# Mutating a nanobody against a bacterial DUF4430 protein

The target was a bacterial protein containing DUF4430, a domain of unknown function, and the sequence used may represent just one domain of it. The binding site was made mostly of loops, mixing aromatic side chains with acidic ones, with smaller contributions from helix and strand.

Target sequence: MKVAITPGFSELFIVVNPTGKITREGLLTINMPWLYAPWPDARETGVIETEVEGDTPRALLAALAEAYKHAGVDFEPISPKTNDMDEDYDVWINDKNYVAIPDGINTRLKDGDRVKVKILWRWDG

Starting nanobody sequence: QVQLQESGGGLVQPGGSLRLSCAASGSTSSIYGMGWYRQVPGKERELVATILPGNIRTFADSARGRFTISRGNAKNTVYLQMNNLKPEDTAVYYCWSESYPYDYDGTWGQGTQVTVSS

Backbone model:
């Protein structure tokens, strides 16, 4: 599946197989200095456009984790200990929290589906 | 104002391991990230490793696969586990922290000497 990723302050906004142009709107401060490491050209547009294998939020996040790892960033939103979302992450699929969806992060994504990944932006041990 | 206290430096043989610790105190609720730099005399400080919100970690190429960075069970403590140490890892290692908004200058520790020699 093709994805377009735009940042919020401490979020990733992801559109699956977008049918229109995805642009970053507004001048937002982002707290993710690592964001563009695998896709340095995306710094100019503020939009990461890439292709990933699979059709679920789990497959999407695993593919992103691999891309970040190759760029020297350990980004692991799925905990290897629990095989579920790390406690510092939350996910919405079309504005519904993944916990309230029967298949959760194993839900099959359709064209135009929206995935939001929220990361705790503050250091609060 | 944040204070950083480093520990764990020392002398180690090539191939050995060392664990550095950095404890943060003071206005720690505003800390956005922590990490380690190192400096060889006569050279600029270089980034070694960082840890950011979401347990996101970055490493210099020279550290990848040999070093790990983690948060301690105690809040505001960060560890650098250094394995398979080489003579070129000899440096003063500095803890640093960055506070939100991240435009502020970071805070540095006093440094701890790591010497890798036979």
């Amino acid at each position: 599946m093709k994805v377009a990723i735009t940042p919020g302050f401490s979020e990733l906004f992801i559109v699956v197989n977008p049918t229109g142009k995805i642009t970053r709107e507004g001048l937002l401060t982002i707290n993710m200095p690592w964001l563009y490491a695998p896709w340095p050209d995306a710094r100019e547009t503020g939009v990461i456009e890439t292709e990933v294998e699979g059709d679920t939020p789990r497959a999407l996040l695993a593919a992103l984790a691999e891309a970040y790892k190759h760029a020297g960033v350990d980004f692991e939103p799925i905990s290897p200990k629990t095989n579920d979302m790390d406690e510092d992450y939350d996910v919405w699929i079309n504005d519904k929290n993944y916990v309230a969806i029967p298949d959760g992060i194993n839900t099959r994504l359709k064209d135009g589906d929206r995935v939001k990944v929220k990361i705790l932006w503050r250091w609060d041990g | 104002q944040v204070q950083l206290q480093e520990s764990g430096g020392g002398l180690v043989q090539p191939g050995g391991s060392l664990r550095l610790s950095c404890a943060a105190s003071g206005s720690t609720s505003s800390i956005y990230g922590m990490g380690w730099y190192r400096q060889v005399p006569g050279k600029e400080r270089e980034l070694v490793a960082t840890i950011l919100p979401g347990n996101i970690r970055t490493f210099a190429d020279s550290a990848r696969g040999r070093f790990t960075i983690s948060r301690g069970n105690a809040k505001n403590t960060v560890y650098l586990q250094m394995n398979n140490l080489k003579p070129e890892d000899t440096a003063v290692y500095y803890c640093w922290s960055e506070s939100y908004p991240y435009d502020y200058d970071g805070t540095w520790g006093q440094g701890t000497q790591v010497t890798v020699s036979s």

Residues are numbered sequentially along each chain, without an antibody numbering scheme. Every structure and binding effect described here was predicted by computer, not measured.

In the starting model, the nanobody's second binding loop, CDR2, ran alongside target Gly72 to Phe75. Residues from CDR1, CDR2 and the framework gathered around target Trp123, while CDR3 reached target Phe9 and Trp121. Each trial mutated the best design so far, called the parent sequence, and was compared with it. Mutations were always in the nanobody.

1. Changing glycine 54 to tyrosine and asparagine 55 to tyrosine, both in CDR2, ranked far worse. Gly54 had made a backbone hydrogen bond to target Tyr89, while Asn55 only grazed target Asp74 and Asp88. The variant could not be placed reliably on the target. Two large rings may have crowded the loop, but their effects could not be separated.

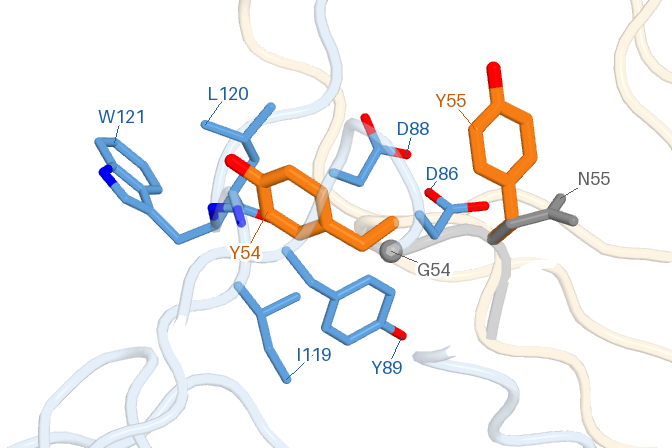
Glycine 54 and asparagine 55 to tyrosine, overlaid on the parent's pose near target Asp88, Tyr89 and Trp121, with old side chains in gray, new ones in orange and target residues in blue. Each close-up shows one of several predicted models, with close polar atoms joined by dashes; the description keeps to bonds found in a majority of the models.

2. Mutating tyrosine 32 to arginine in CDR1 left predicted affinity about the same. The tyrosine had rested against target Asn31 and Trp121 and hydrogen-bonded to the Asn31 backbone, whereas arginine merely brushed these residues and Phe9. Framework Arg71 gained a hydrogen bond to the backbone of target Arg122, perhaps offsetting the loss. The parent sequence stayed.

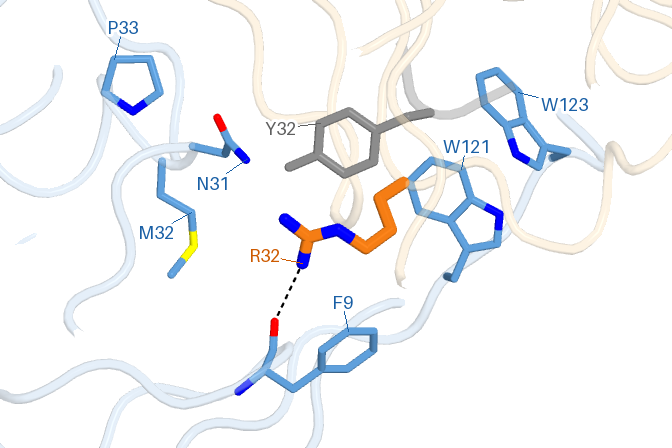
Tyrosine 32 to arginine, with target Phe9, Asn31 and Trp121.

3. The CDR3 mutation tyrosine 100 to phenylalanine was predicted to be harmless, with no gain. Both rings packed against target Phe9 and Trp121, suggesting that the tyrosine hydroxyl contributed little. The mutation was not kept.

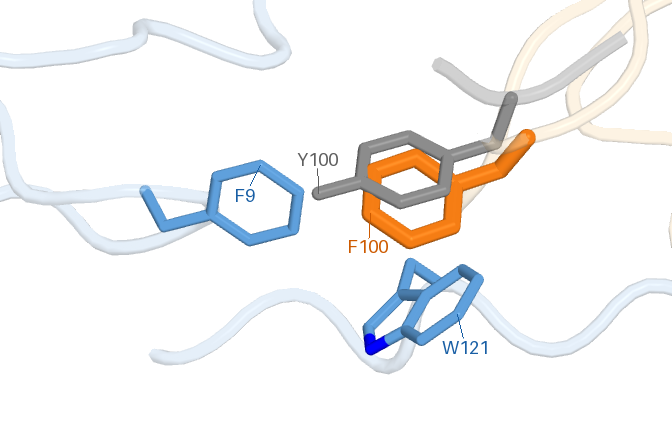
Tyrosine 100 to phenylalanine, with target Phe9 and Trp121.

4. Replacing phenylalanine 59 with tryptophan in CDR2 was disfavored by the calculation. Phe59 had formed a backbone-to-backbone hydrogen bond with target Gly72, and the variant had no dependable binding pose. Tryptophan offers the same backbone groups, so its larger ring was the likelier problem.

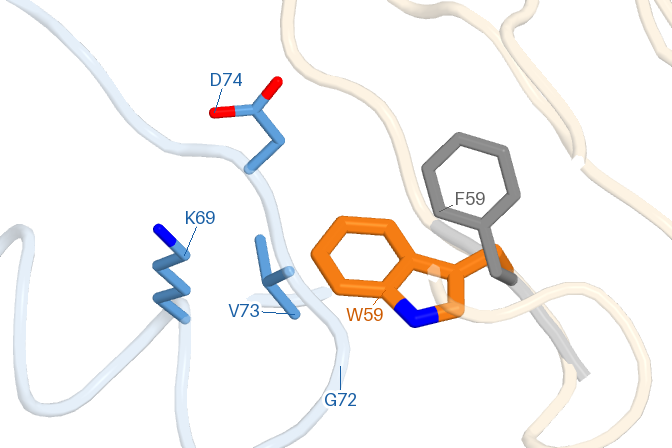
Phenylalanine 59 to tryptophan, with target Lys69, Gly72, Val73 and Asp74.

5. With asparagine 55 changed to aspartate, predicted affinity fell. Asn55 had sat at the fringe of target Asp74 and Asp88, and the variant's placement was uncertain. The mutation added a negative charge near acidic residues, but such faint original contacts left the cause unsettled.

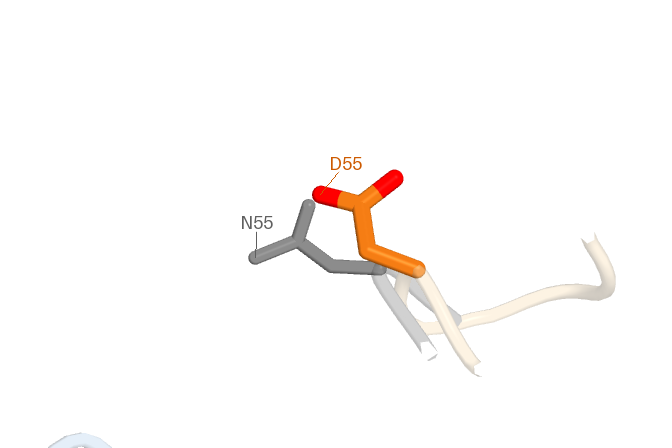
Asparagine 55 to aspartate, with no target residue near enough to be drawn.

6. Tyrosine 32 to glutamine was predicted to be tolerated, ranking level with the parent sequence, which stayed. Glutamine packed against target Phe9 in place of Asn31 and Trp121, and the pose shifted. Nanobody Ile31, Met34 and Ile51 picked up target Trp121, while Ile51 left Trp123 and CDR2 lost contacts with target Val73 and Asp74. One set of contacts seemed to substitute for another.

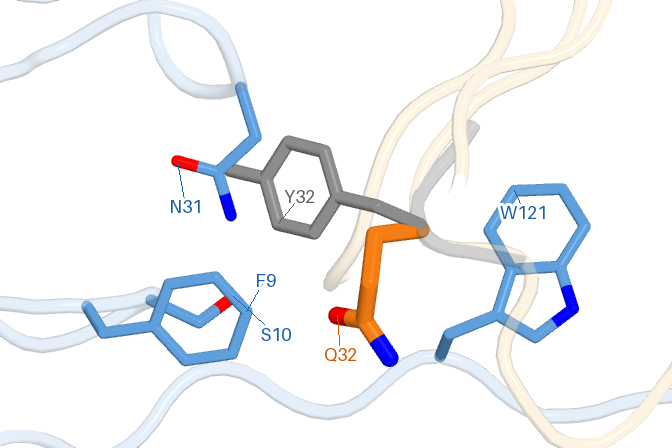
Tyrosine 32 to glutamine, with the parent overlaid on the new pose, near target Phe9, Asn31 and Trp121.

7. Changing tyrosine 100 to leucine ranked neither better nor worse. Leucine still packed against target Phe9 and Trp121, so this contact apparently did not require an aromatic ring. Elsewhere, nanobody Arg71 gained a hydrogen bond and Ile51 slipped off target Trp123. The starting design remained the parent sequence.

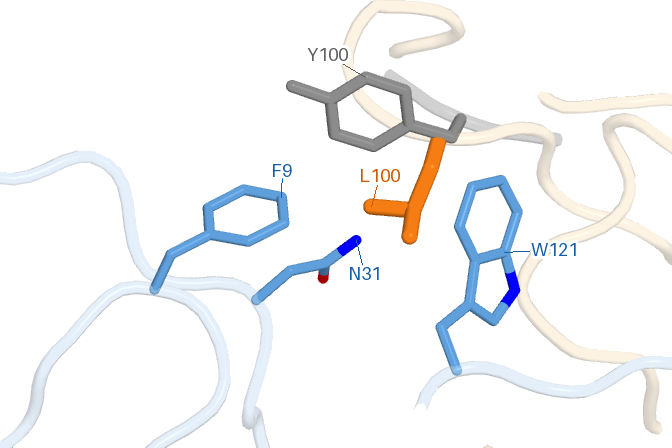
Tyrosine 100 to leucine, with target Phe9, Asn31 and Trp121.

8. Tyrosine 100 to methionine, together with tyrosine 102 to aspartate in CDR3, was favored by the calculation. The contacts did not explain why. In this model Met100 did not maintain the tyrosine's packing on target Phe9 and Trp121, and position 102 had no consistent target contact before or after. Neither mutation could be credited alone, and both entered the new parent sequence.

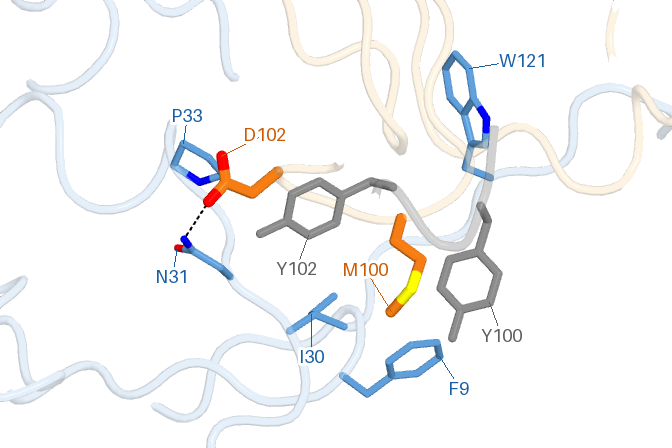
Tyrosine 100 to methionine and tyrosine 102 to aspartate, with target Phe9, Asn31 and Trp121.

9. The pairing of tyrosine 32 to threonine with glycine 54 to serine was predicted to be severely damaging. In the current parent sequence, Tyr32 only skimmed target Ile30, Met32, Trp121 and Trp123, while Gly54 still bonded to Tyr89. No reliable pose emerged for the variant. Earlier tolerance at position 32 cast suspicion on the serine, although this trial could not isolate it.

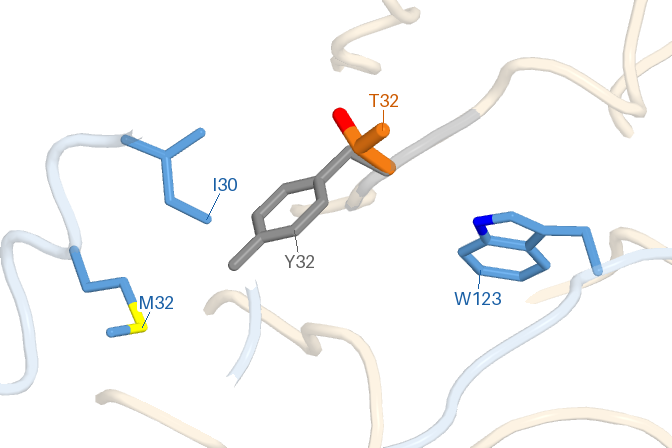
Tyrosine 32 to threonine, overlaid on the parent's pose near target Ile30, Met32 and Trp123.

10. Predicted affinity held steady when CDR2 threonine 58 became tyrosine. Threonine had packed against target Val73, and the ring extended that contact to Pro33 and Trp34. Nanobody Arg57 gained a salt bridge to target Asp74, but framework Arg64 lost its hydrogen bond to the backbone of target Lys69. There was evidently room for a ring but no net benefit, so threonine stayed.

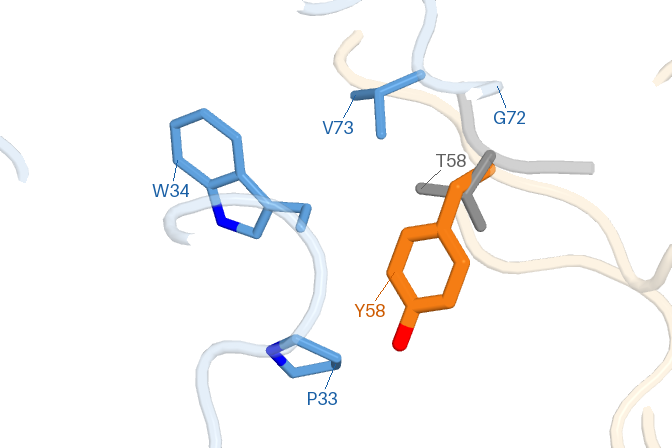
Threonine 58 to tyrosine, with target Pro33, Trp34 and Val73.

11. Glycine 54 to phenylalanine ranked far worse. The parent's backbone hydrogen bond to target Tyr89 gave way to a complex that could not be modelled with confidence. This time the mutation at position 54 stood alone. Glycine takes minimal space and permits backbone angles that other residues resist, and either property could account for all the losses involving this position.

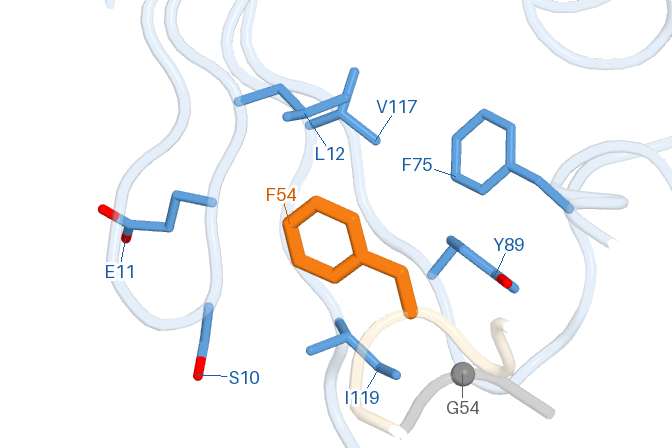
Glycine 54 to phenylalanine, with target Leu12, Phe75, Tyr89 and Ile119.

12. Mutating threonine 58 to proline was predicted to be very harmful. Thr58 had lain against target Val73, between Arg57 and Phe59, whose backbones bonded to the target, and the variant had no trustworthy pose. Since tyrosine had been tolerated here, proline's rigid backbone and missing amide hydrogen probably distorted this stretch.

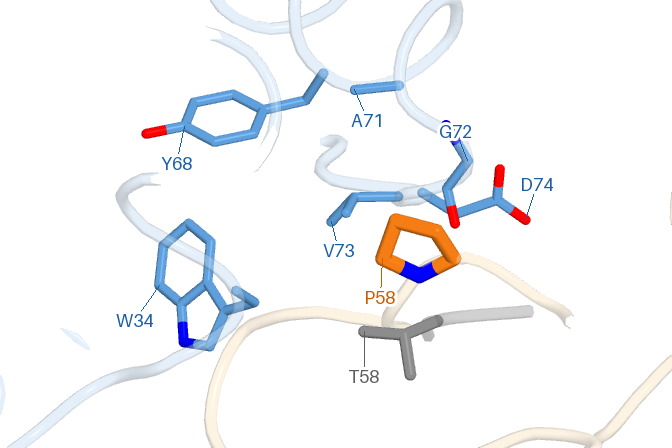
Threonine 58 to proline, overlaid on the parent's pose near target Trp34, Gly72, Val73 and Asp74.

13. Serine 29 to asparagine in CDR1, combined with aspartate 102 to serine, ranked worse. Position 29 lost a glancing contact with target Asp124, and position 102 acquired one with target Ile30. Nanobody Glu98 gained a hydrogen bond to target Asn31, and Arg57 a salt bridge to target Asp74. These contacts did not account for the decline, and neither mutation was kept.

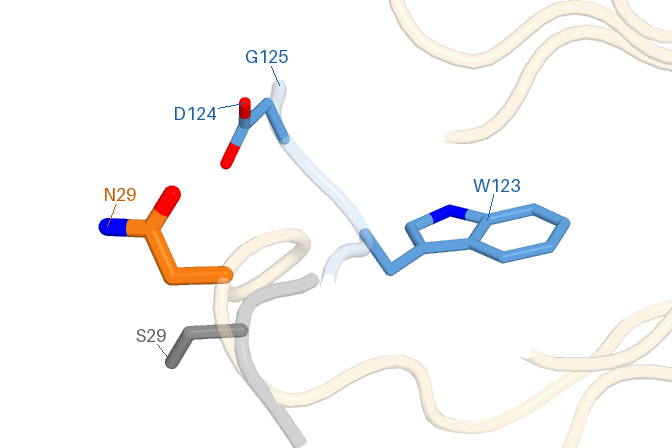
Serine 29 to asparagine, with target Trp123, Asp124 and Gly125.

14. When isoleucine 51 was changed to tyrosine in CDR2, predicted affinity rose. Isoleucine had only just reached target Trp123 in the parent sequence, whereas tyrosine packed against it. Nanobody Arg57 also formed salt bridges with target Asp74 and Glu76. The longer, flat side chain plausibly filled space beside the tryptophan and steadied CDR2. This variant became the parent sequence.

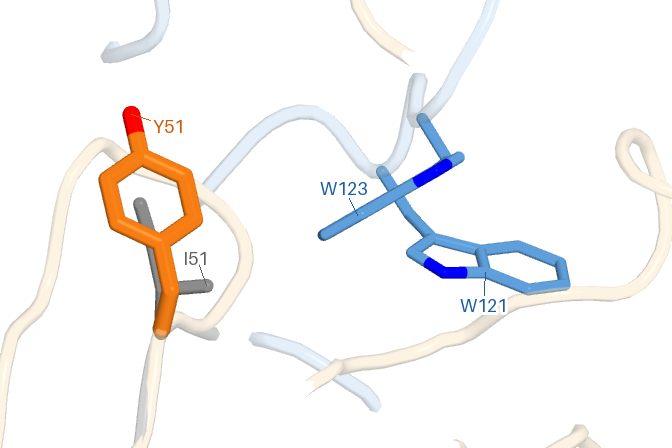
Isoleucine 51 to tyrosine, with target Trp121 and Trp123.

15. The calculation strongly disfavored arginine 57 to isoleucine. Isoleucine preserved both the backbone hydrogen bond and the packing with target Asp74, but an uncharged side chain could not form the salt bridges to Asp74 and Glu76. That selective loss suggested that positive charge facing this acidic patch mattered greatly.

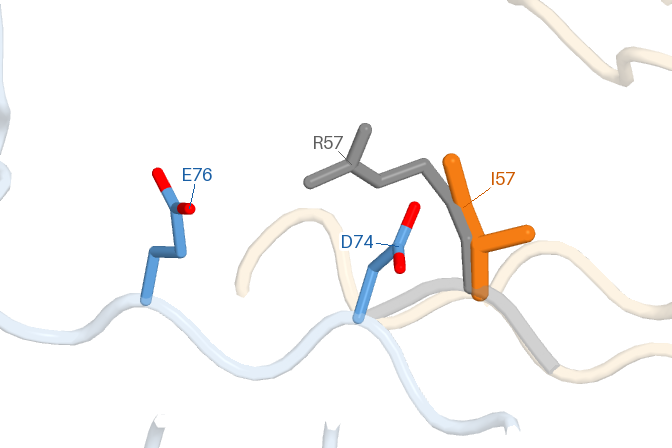
Arginine 57 to isoleucine, with target Asp74 and Glu76.

16. Aspartate 103 to glutamate in CDR3 was predicted to be advantageous. The mutation kept the negative charge and lengthened the side chain by one carbon. Neither residue held a lasting contact with the target, so the interface offered no explanation. Glu103 was carried into the parent sequence.

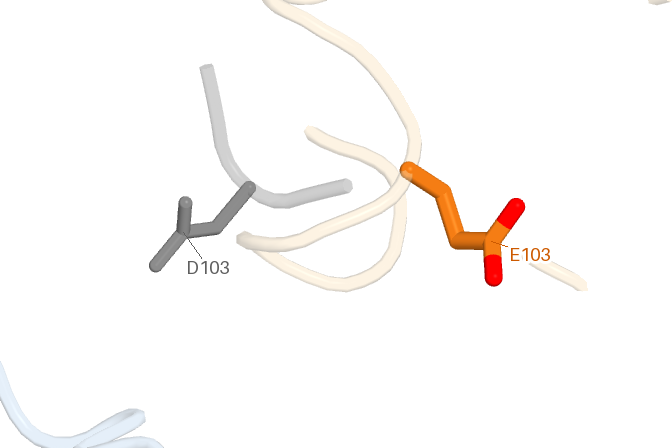
Aspartate 103 to glutamate, with the parent overlaid on the new pose and no target residue near enough to be drawn.

17. Combining asparagine 55 to arginine with threonine 58 to tyrosine ranked worse. Arg55 replaced faint contacts with salt bridges to target Asp86, Glu87 and Asp88, and Tyr58 again reached beyond Val73 to Pro33 and Trp34. However, nanobody Tyr32 lost its hydrogen bond to target Asn31, Leu52 came off target Pro33, and Arg57 lost target Glu76. The new contacts may have come at the expense of better ones, though neither mutation could be blamed alone.

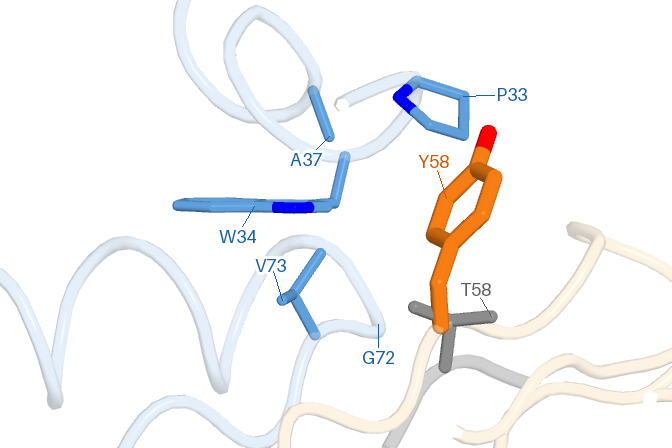
Threonine 58 to tyrosine, with target Pro33, Trp34 and Val73.

18. Phenylalanine 59 to tryptophan, now in the updated parent sequence, made predicted affinity fall sharply. Trp59 retained the backbone bond to target Gly72 and added packing against Gly72, Val73 and Asp74, while framework Arg64 lost its packing on Gly72. As in trial 4, the larger ring may have fitted poorly, here by displacing a neighbor.

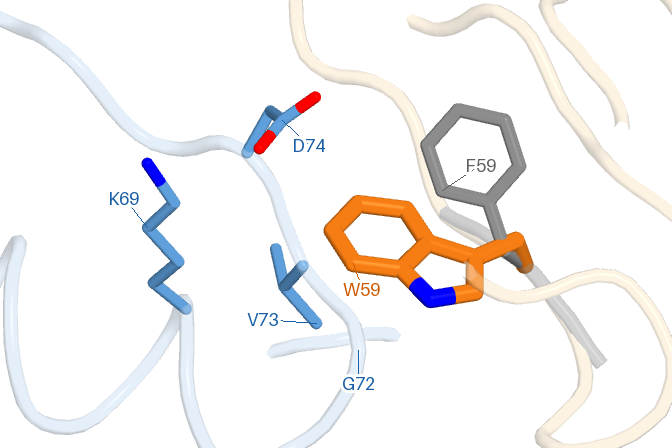
Phenylalanine 59 to tryptophan, with target Lys69, Gly72, Val73 and Asp74.

The best design came from trial 16 and carried isoleucine 51 to tyrosine, tyrosine 100 to methionine, tyrosine 102 to aspartate and aspartate 103 to glutamate. It ranked far better than the start, and its interface was predicted with confidence. In this model, Met100 did pack against target Phe9 and Trp121.

Final nanobody sequence: QVQLQESGGGLVQPGGSLRLSCAASGSTSSIYGMGWYRQVPGKERELVATYLPGNIRTFADSARGRFTISRGNAKNTVYLQMNNLKPEDTAVYYCWSESMPDEYDGTWGQGTQVTVSS

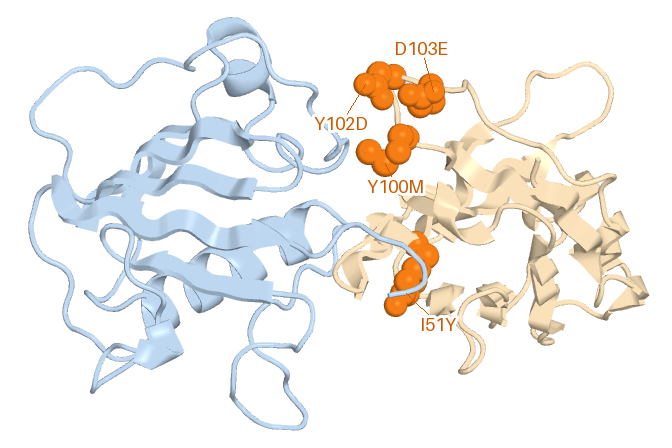
The final complex, with the target in pale blue, the nanobody in pale orange and the mutated side chains as orange spheres.

Against this target, the predictions favored an interface centered on CDR2. They preferred glycine at nanobody position 54, bonded to target Tyr89, and positively charged arginine at 57, facing target Asp74 and Glu76, with the backbones of 57 and 59 bonded to target Asp74 and Gly72. They also favored tyrosine at 51, which joined nanobody Ile31, Met34, Arg71 and Val78 around target Trp123.

Position 100 accepted several hydrophobic side chains near target Phe9 and Trp121, position 32 tolerated arginine or glutamine, and position 58 took threonine or tyrosine. The favored CDR3 combined Met100 with acidic residues at 102 and 103, for reasons the contacts did not reveal.

The calculations argued against replacing Gly54, removing the charge at 57, or introducing aspartate at 55, proline at 58 or tryptophan at 59. Extra contacts alone did not reliably raise predicted affinity, particularly when existing ones were lost in exchange.